The starting design is a 78-residue minibinder set against a MafI family immunity protein from Burkholderiaceae. The structures and outcomes that follow all come from computation, and none from experiment.

Target sequence: MKIDQSHFDGIEQLLREVLNLLGGKISGRDRTDVVDYLDHGEYGIAYELLTFVLDNQQITRPPLLREAGKKMGMTD

Starting design: SELSDEEIREEIVSMVIRFNSKLVSRGLISPEEADELLEEVLKALEYAEERGELKEFLRALRRYMAAVFREMRKRLFR

The two are predicted to dock like this:
Amino acid sequence: MKIDQSHFDGIEQLLREVLNLLGGKISGRDRTDVVDYLDHGEYGIAYELLTFVLDNQQITRPPLLREAGKKMGMTD
Amino acid sequence: SELSDEEIREEIVSMVIRFNSKLVSRGLISPEEADELLEEVLKALEYAEERGELKEFLRALRRYMAAVFREMRKRLFR
Repeated sequence: MKIDQSHFDGIEQLLREVLNLLGGKISGRDRTDVVDYLDHGEYGIAYELLTFVLDNQQITRPPLLREAGKKMGMTD
Repeated sequence: SELSDEEIREEIVSMVIRFNSKLVSRGLISPEEADELLEEVLKALEYAEERGELKEFLRALRRYMAAVFREMRKRLFR
């Protein structure tokens, strides 16, 4: 599904796009857990979980994820 | 639509259960630690409800849970 860029102020949509960019680089369990938080409006927790998962696998954070963190006032 | 106190209470409990489940499944906390957190949240929830502060409590709990993952990240680099 294509994300409309005019809605980049939507934190949920931004995080879902990051998941799409990551594809198979993260496990199904990790993806499911992050999506579960997104489905319940827990965007801060979803962000921190995803960051934890990426750091644990030593995967470079996509720039879009850094932008989501900035919009939420999160530190890297 | 605006959530009632009962709905906020249910959301808080559900959120803690989901949080605990994910941490236990990842081996980050024990089942006993998960039970202790839920018990502590239930006690704090009762206090917050008596004061009409359920929304504030939910907000604080969200920040706490996010910080937990941030702290776990630090432990990975020790």

The binder rests on the target with its first and third helices. In helix 1, K22 and R26 form salt bridges with the target's acidic D30, D33 and D36. In helix 3, M65, A66, F69, M72 and L76 cover a greasy strip made of the target's I45, L49 and F52, while R62, R70 and R73 pair with target acids alongside it. Every mutation is made in the binder, and each mutant is compared with the current lead, initially this design.

Q: Binder R26, in helix 1, pairs with the target's D30 and D33, close to its R29. Would R to E at position 26 be worth keeping?

A: No, predicted binding declines sharply, and the mutant finds no reliable placement. The charge reversal probably turns two attractions into repulsions, outweighing any benefit near the target's R29.

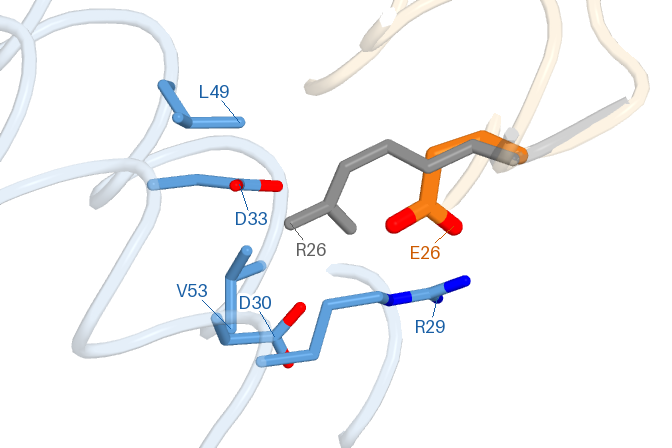
R to E at position 26, overlaid on the earlier pose near target R29, D30 and D33, with the old side chain gray, the new one orange and target residues blue. In every panel, a dashed line is a polar contact in that particular model; the text follows the consensus of the predictions, so the two can differ.

Q: In helix 3, F69 lies against the target's I45, E48 and L49, and L76 against its F52 and N56. Do F to H at position 69 and L to A at position 76 make a better binder?

A: No, a much worse one by prediction, with no dependable bound arrangement. One mutation adds polarity and the other removes bulk, so either could spoil the cover over the greasy strip.

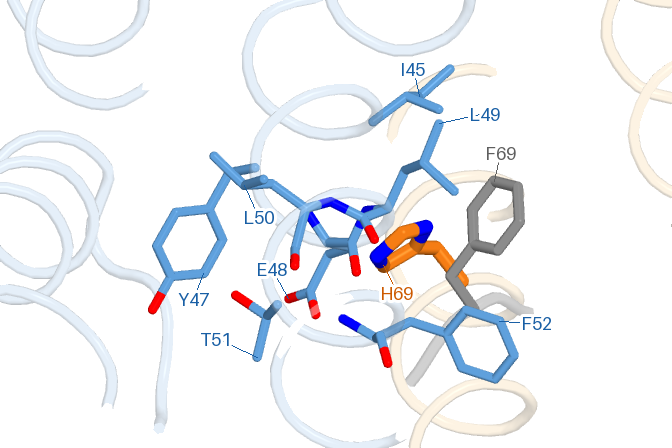
F to H at position 69, overlaid on the earlier pose near target I45, E48, L49 and F52.

Q: S25, in helix 1, makes a backbone hydrogen bond with the target's R29. With S to R at position 25, does binding drop?

A: No, it is predicted to hold about steady. The arginine forms a salt bridge with the target's D33 but also lies against its positive R29, and the two effects may cancel.

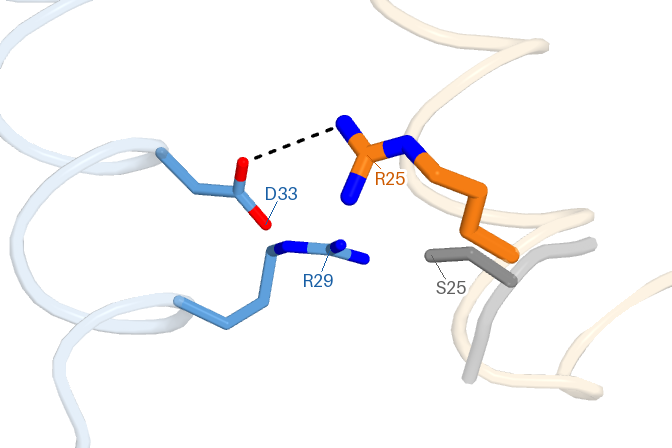
S to R at position 25, beside target R29 and D33.

Q: L58, in helix 3, has no lasting contact with the target. If L to Y at position 58 were adopted, would it be worth keeping?

A: Yes, modelled binding improves, and this mutant becomes the current lead. The tyrosine reaches the target's I3, probably extending the buried surface. Elsewhere, binder R18 gains a hydrogen bond to the target's H40 and replaces binder R62 as the partner of its E42, which may also contribute.

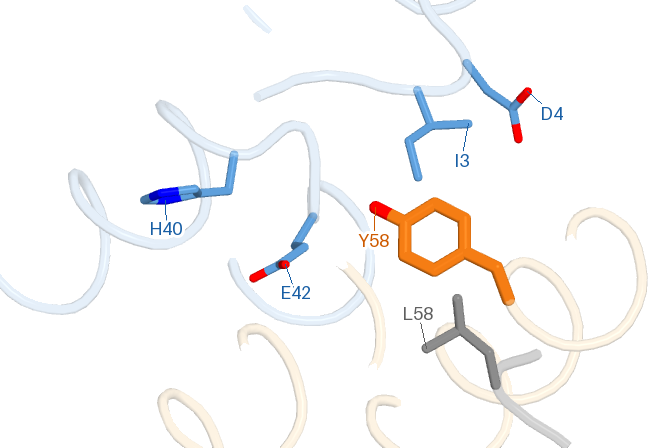
L to Y at position 58, near target I3, D4, H40 and E42.

Q: In helix 1, E11 touches the target's I3 near its like-charged E42, and K22 contacts its D33 and Y37 and pairs with D36. Do E to K at position 11 and K to V at position 22 make a better binder?

A: No, the prediction is about the same, so neither is kept. K11 has no steady partner, and V22 touches only the target's D33. Either the lost salt bridge matters little, or relief of the repulsion at position 11 offsets it.

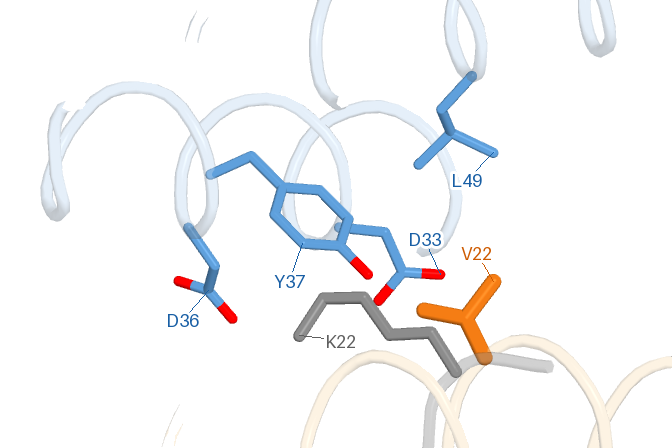
K to V at position 22, near target D33, D36, Y37 and L49.

Q: L3, in the binder's opening loop, touches the target's M1 and I3, and A66, in helix 3, sits against its G44 and I45. With L to V at position 3 and A to K at position 66, does binding drop?

A: Yes, computed binding drops steeply. V3 loses its contacts, while K66 adds the target's E48 and M74 without forming a salt bridge. A long, charged side chain may fit poorly where alanine sat, though the shortened residue 3 could share the blame.

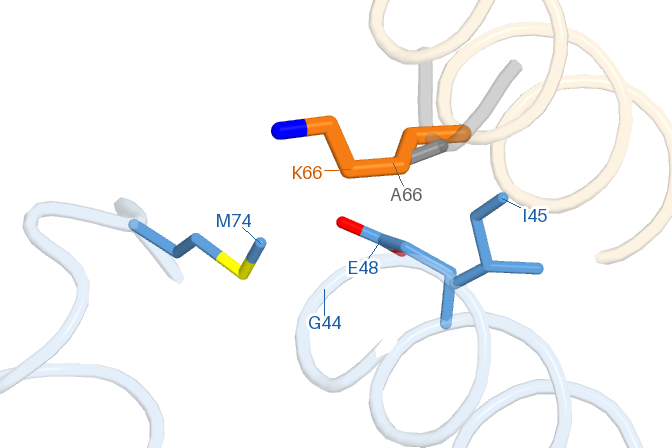
A to K at position 66, among target G44, I45, E48 and M74.

Q: R70, in helix 3, forms a salt bridge with the target's E48. Would P to replace it, that is R to P at position 70, be worth keeping?

A: No, binding is expected to decline greatly. The proline only grazes the target's L49, the binder shifts, and its F69, R73 and F77 each lose a contact. Losing the charge is a likely cause, perhaps compounded by proline's tendency to disrupt helices.

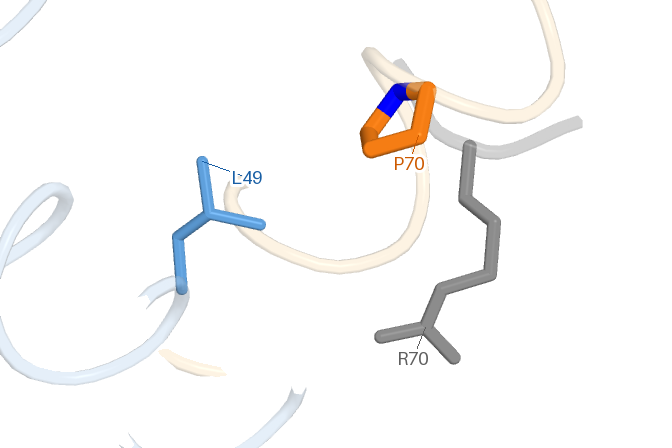
R to P at position 70, near target L49, with the old binder overlaid on the new pose.

Q: Binder Y58 rests against the target's I3. Does Y to S at position 58 make this a better binder?

A: No, a worse one in the model. Serine makes no steady contact, just as the original leucine made none, which suggests that this position needs tyrosine's reach.

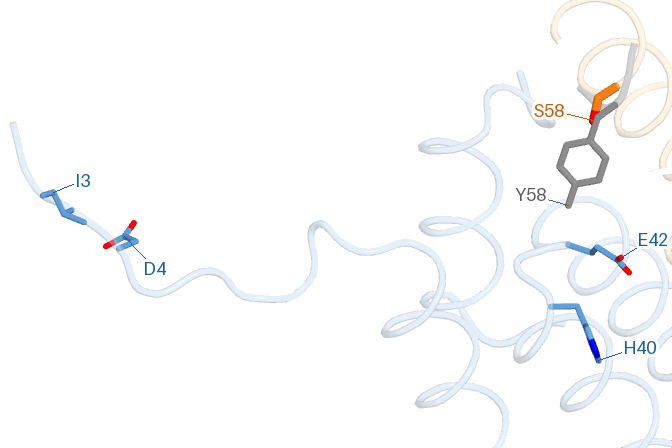
Y to S at position 58, near target I3, D4, H40 and E42.

Q: Y58 meets the target's I3, and F77, in the binder's closing loop, lies against its F52, D55 and N56. With Y to F at position 58 and F to L at position 77, does binding drop?

A: Yes, predicted binding falls a long way. Neither new residue stays in contact with the target. The tyrosine hydroxyl may help position its ring, and leucine may be too small to replace F77, but their effects cannot be separated here.

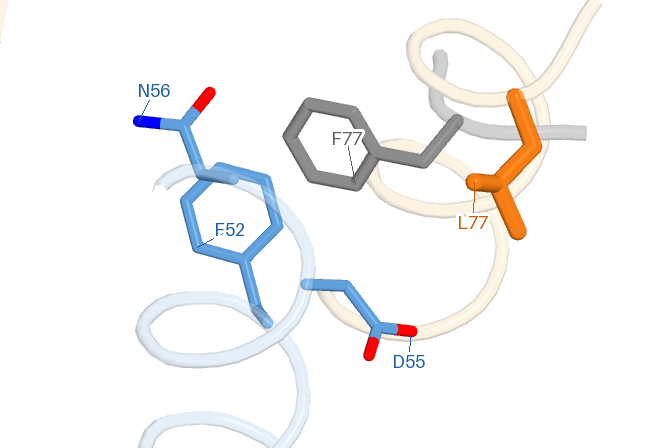
F to L at position 77, near target F52, D55 and N56.

Q: R73, in helix 3, lies along the target's T51 and F52 and pairs with its D55, close to its R61. Would R to W at position 73 be worth keeping?

A: No, modelled binding declines heavily. Tryptophan retains only the target's F52, the binder shifts, and its L28 and A66 lose hydrophobic contacts. A rigid, neutral ring apparently cannot replace a side chain that both covers surface and ends in a charge.

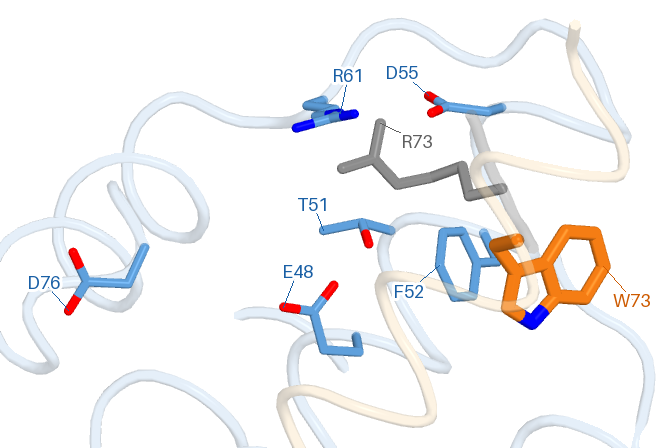
R to W at position 73, near target E48, T51, F52 and D55.

Q: Does R to Y at position 73, the same partner of the target's T51, F52 and D55, make a better binder?

A: No, it is computed to be far worse, and its placement is uncertain. Tyrosine can donate a hydrogen bond, but like tryptophan it offers the target's D55 no positive charge, which may explain both results.

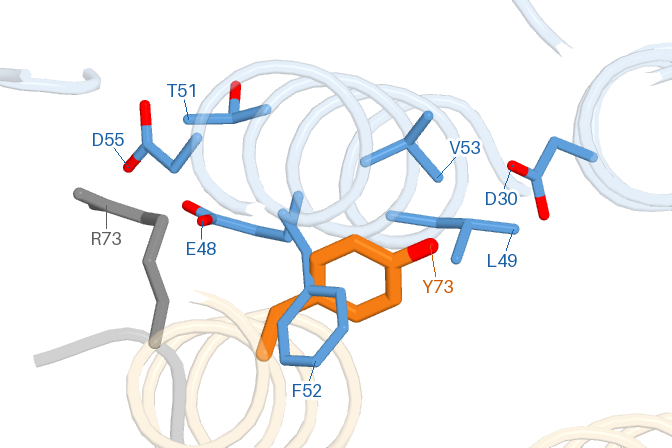
R to Y at position 73, overlaid on the earlier pose near target E48, T51, F52 and D55.

Q: R73 pairs with the target's D55, and both it and L76 touch the target's F52. With R to K at position 73 and L to N at position 76, does binding drop?

A: Yes, a large drop is predicted, and the binder shifts. K73 remains near the target's F52 and R61 but misses D55, while N76 trades F52 for a hydrogen bond to its N56. Charge alone may be insufficient at position 73, although the polar residue at 76 could also be responsible.

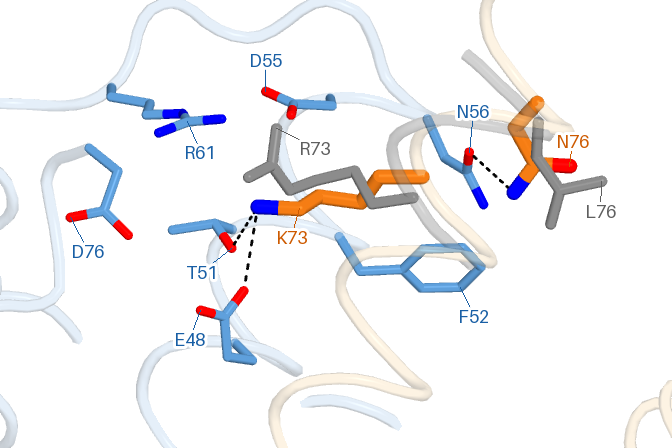
R to K at position 73 and L to N at position 76, near target F52, D55, N56 and R61.

Q: In helix 3, R59 pairs with the target's D4, and F69 covers its I45, E48 and L49. Would R to K at position 59 and F to H at position 69 be worth keeping?

A: No, expected binding declines sharply, and the binder sits differently. H69 hydrogen bonds to the target's D33 and Y37, and K59 moves to its M74. Both mutants carrying H69 fare badly, hinting that this site favors a nonpolar ring, though neither tests it alone.

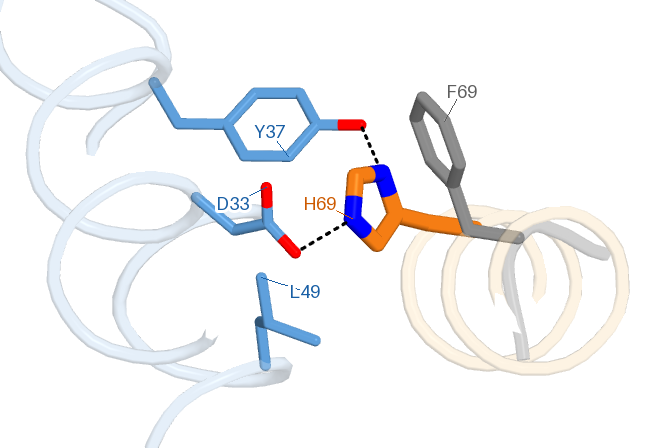
F to H at position 69, near target D33, Y37 and L49, with the old binder overlaid on the new pose.

Q: F19, in helix 1, just brushes the target's Y37 and I45, and L28, in the following loop, touches its F52. Do F to R at position 19 and L to V at position 28 make a better binder?

A: No, a far worse one by prediction, lacking any trustworthy placement. F19's faint contacts explain little of this. Arginine there might disturb the binder's own core, or valine might fall short of the target's F52.

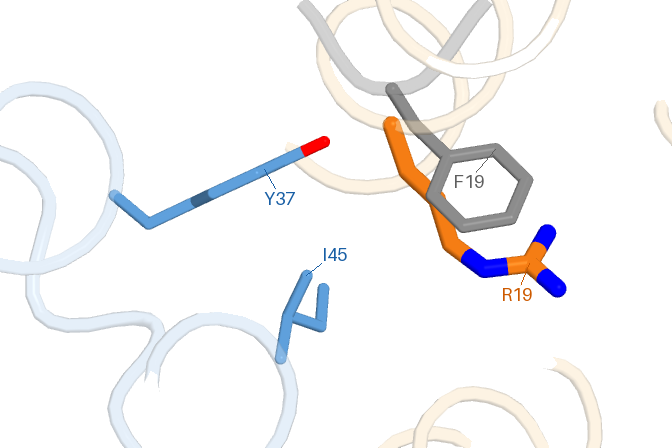
F to R at position 19, near target Y37 and I45.

Q: R70 leans on the target's E48 and pairs with its charge. With R to Y at position 70, does binding drop?

A: Yes, it drops markedly in the model. The binder adopts another orientation, with tyrosine against the target's L49 and V53 and hydrogen bonded to its N56. Since tyrosine is far less disruptive to helices than proline, the missing charge looks like the shared problem.

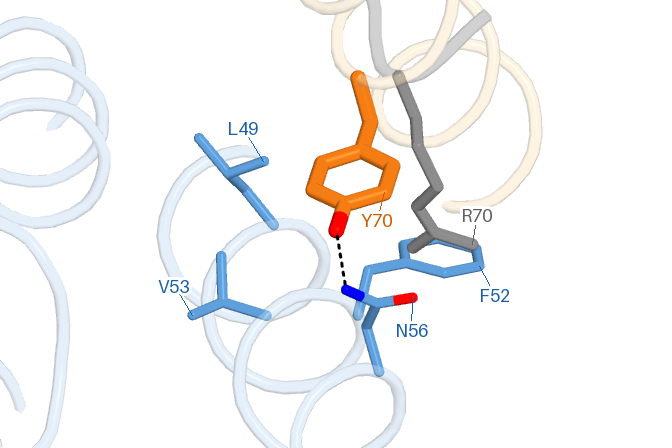
R to Y at position 70, near target L49, V53 and N56, with the old binder overlaid on the new pose.

Q: L3 touches the target's M1 and I3, and R70 pairs with its E48. Would L to E at position 3 and R to M at position 70 be worth keeping?

A: No, computed binding declines greatly, again in a different orientation. E3 keeps only the target's I3, and M70 lands on its L49. This fits a need for positive charge at position 70, but putting an acid beside a greasy residue may also hurt.

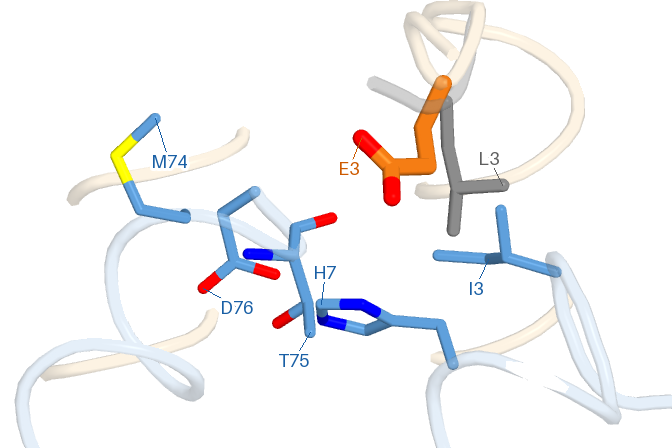
L to E at position 3, near target I3, H7 and M74, with the old binder overlaid on the new pose.

Q: In helix 1, S21 has no steady target contact, while K22 touches the target's D33 and Y37 and pairs with its D36. Do S to D at position 21 and K to T at position 22 make a better binder?

A: Yes, they are predicted to, and both enter the current lead. D21 makes no steady contact, but T22 hydrogen bonds to the target's Y37 and touches its L49. Binder E11 also gains a hydrogen bond to the target's H40, and binder R18 a backbone one to its Y37. Threonine's hydroxyl, absent from the valine tried earlier, is a plausible cause, though an indirect contribution from D21 remains possible.

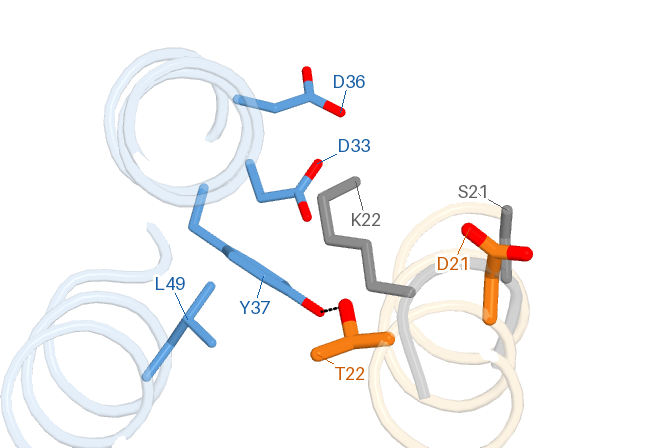
K to T at position 22 and S to D at position 21, near target D33, D36, Y37 and L49.

That mutant is the best design overall. It carries Y58, D21 and T22, has a confidently modelled interface, and is predicted to bind far better than the start.

Final design: SELSDEEIREEIVSMVIRFNDTLVSRGLISPEEADELLEEVLKALEYAEERGELKEFYRALRRYMAAVFREMRKRLFR

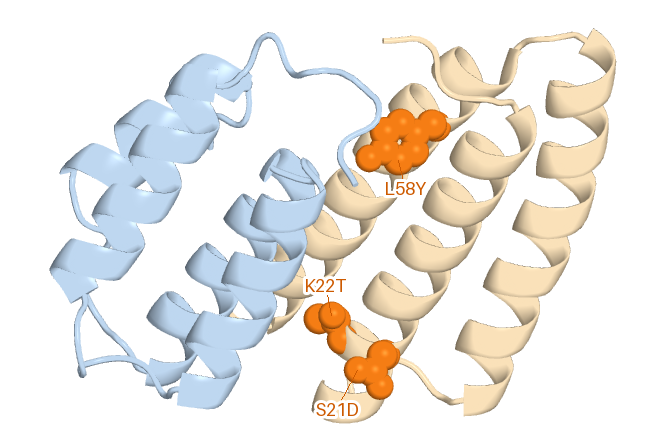
The final complex, with the target pale blue, the binder pale orange and the side chains that differ from the start as orange spheres.

The predictions favor a binder that covers the target's greasy strip and meets the surrounding acids with arginines. Single mutations give the firmest support to binder R26 facing the target's D30 and D33, R70 beside its E48, R73 reaching its D55, and Y58 against its I3. Paired mutations suggest keeping L28, F69, L76 and F77 hydrophobic and bulky around the target's L49 and F52, L3 against its M1 and I3, and a small residue at position 66. A short hydroxyl-bearing side chain at position 22, accompanied by D21, appears to suit the target's Y37.

The predictions disfavor an acid at position 26, neutral replacements at 70 or 73, a small residue at 58, and probably polar groups over the greasy strip. A new salt bridge or hydrogen bond need not help when it sits beside a like charge or comes at the cost of the binder's established fit.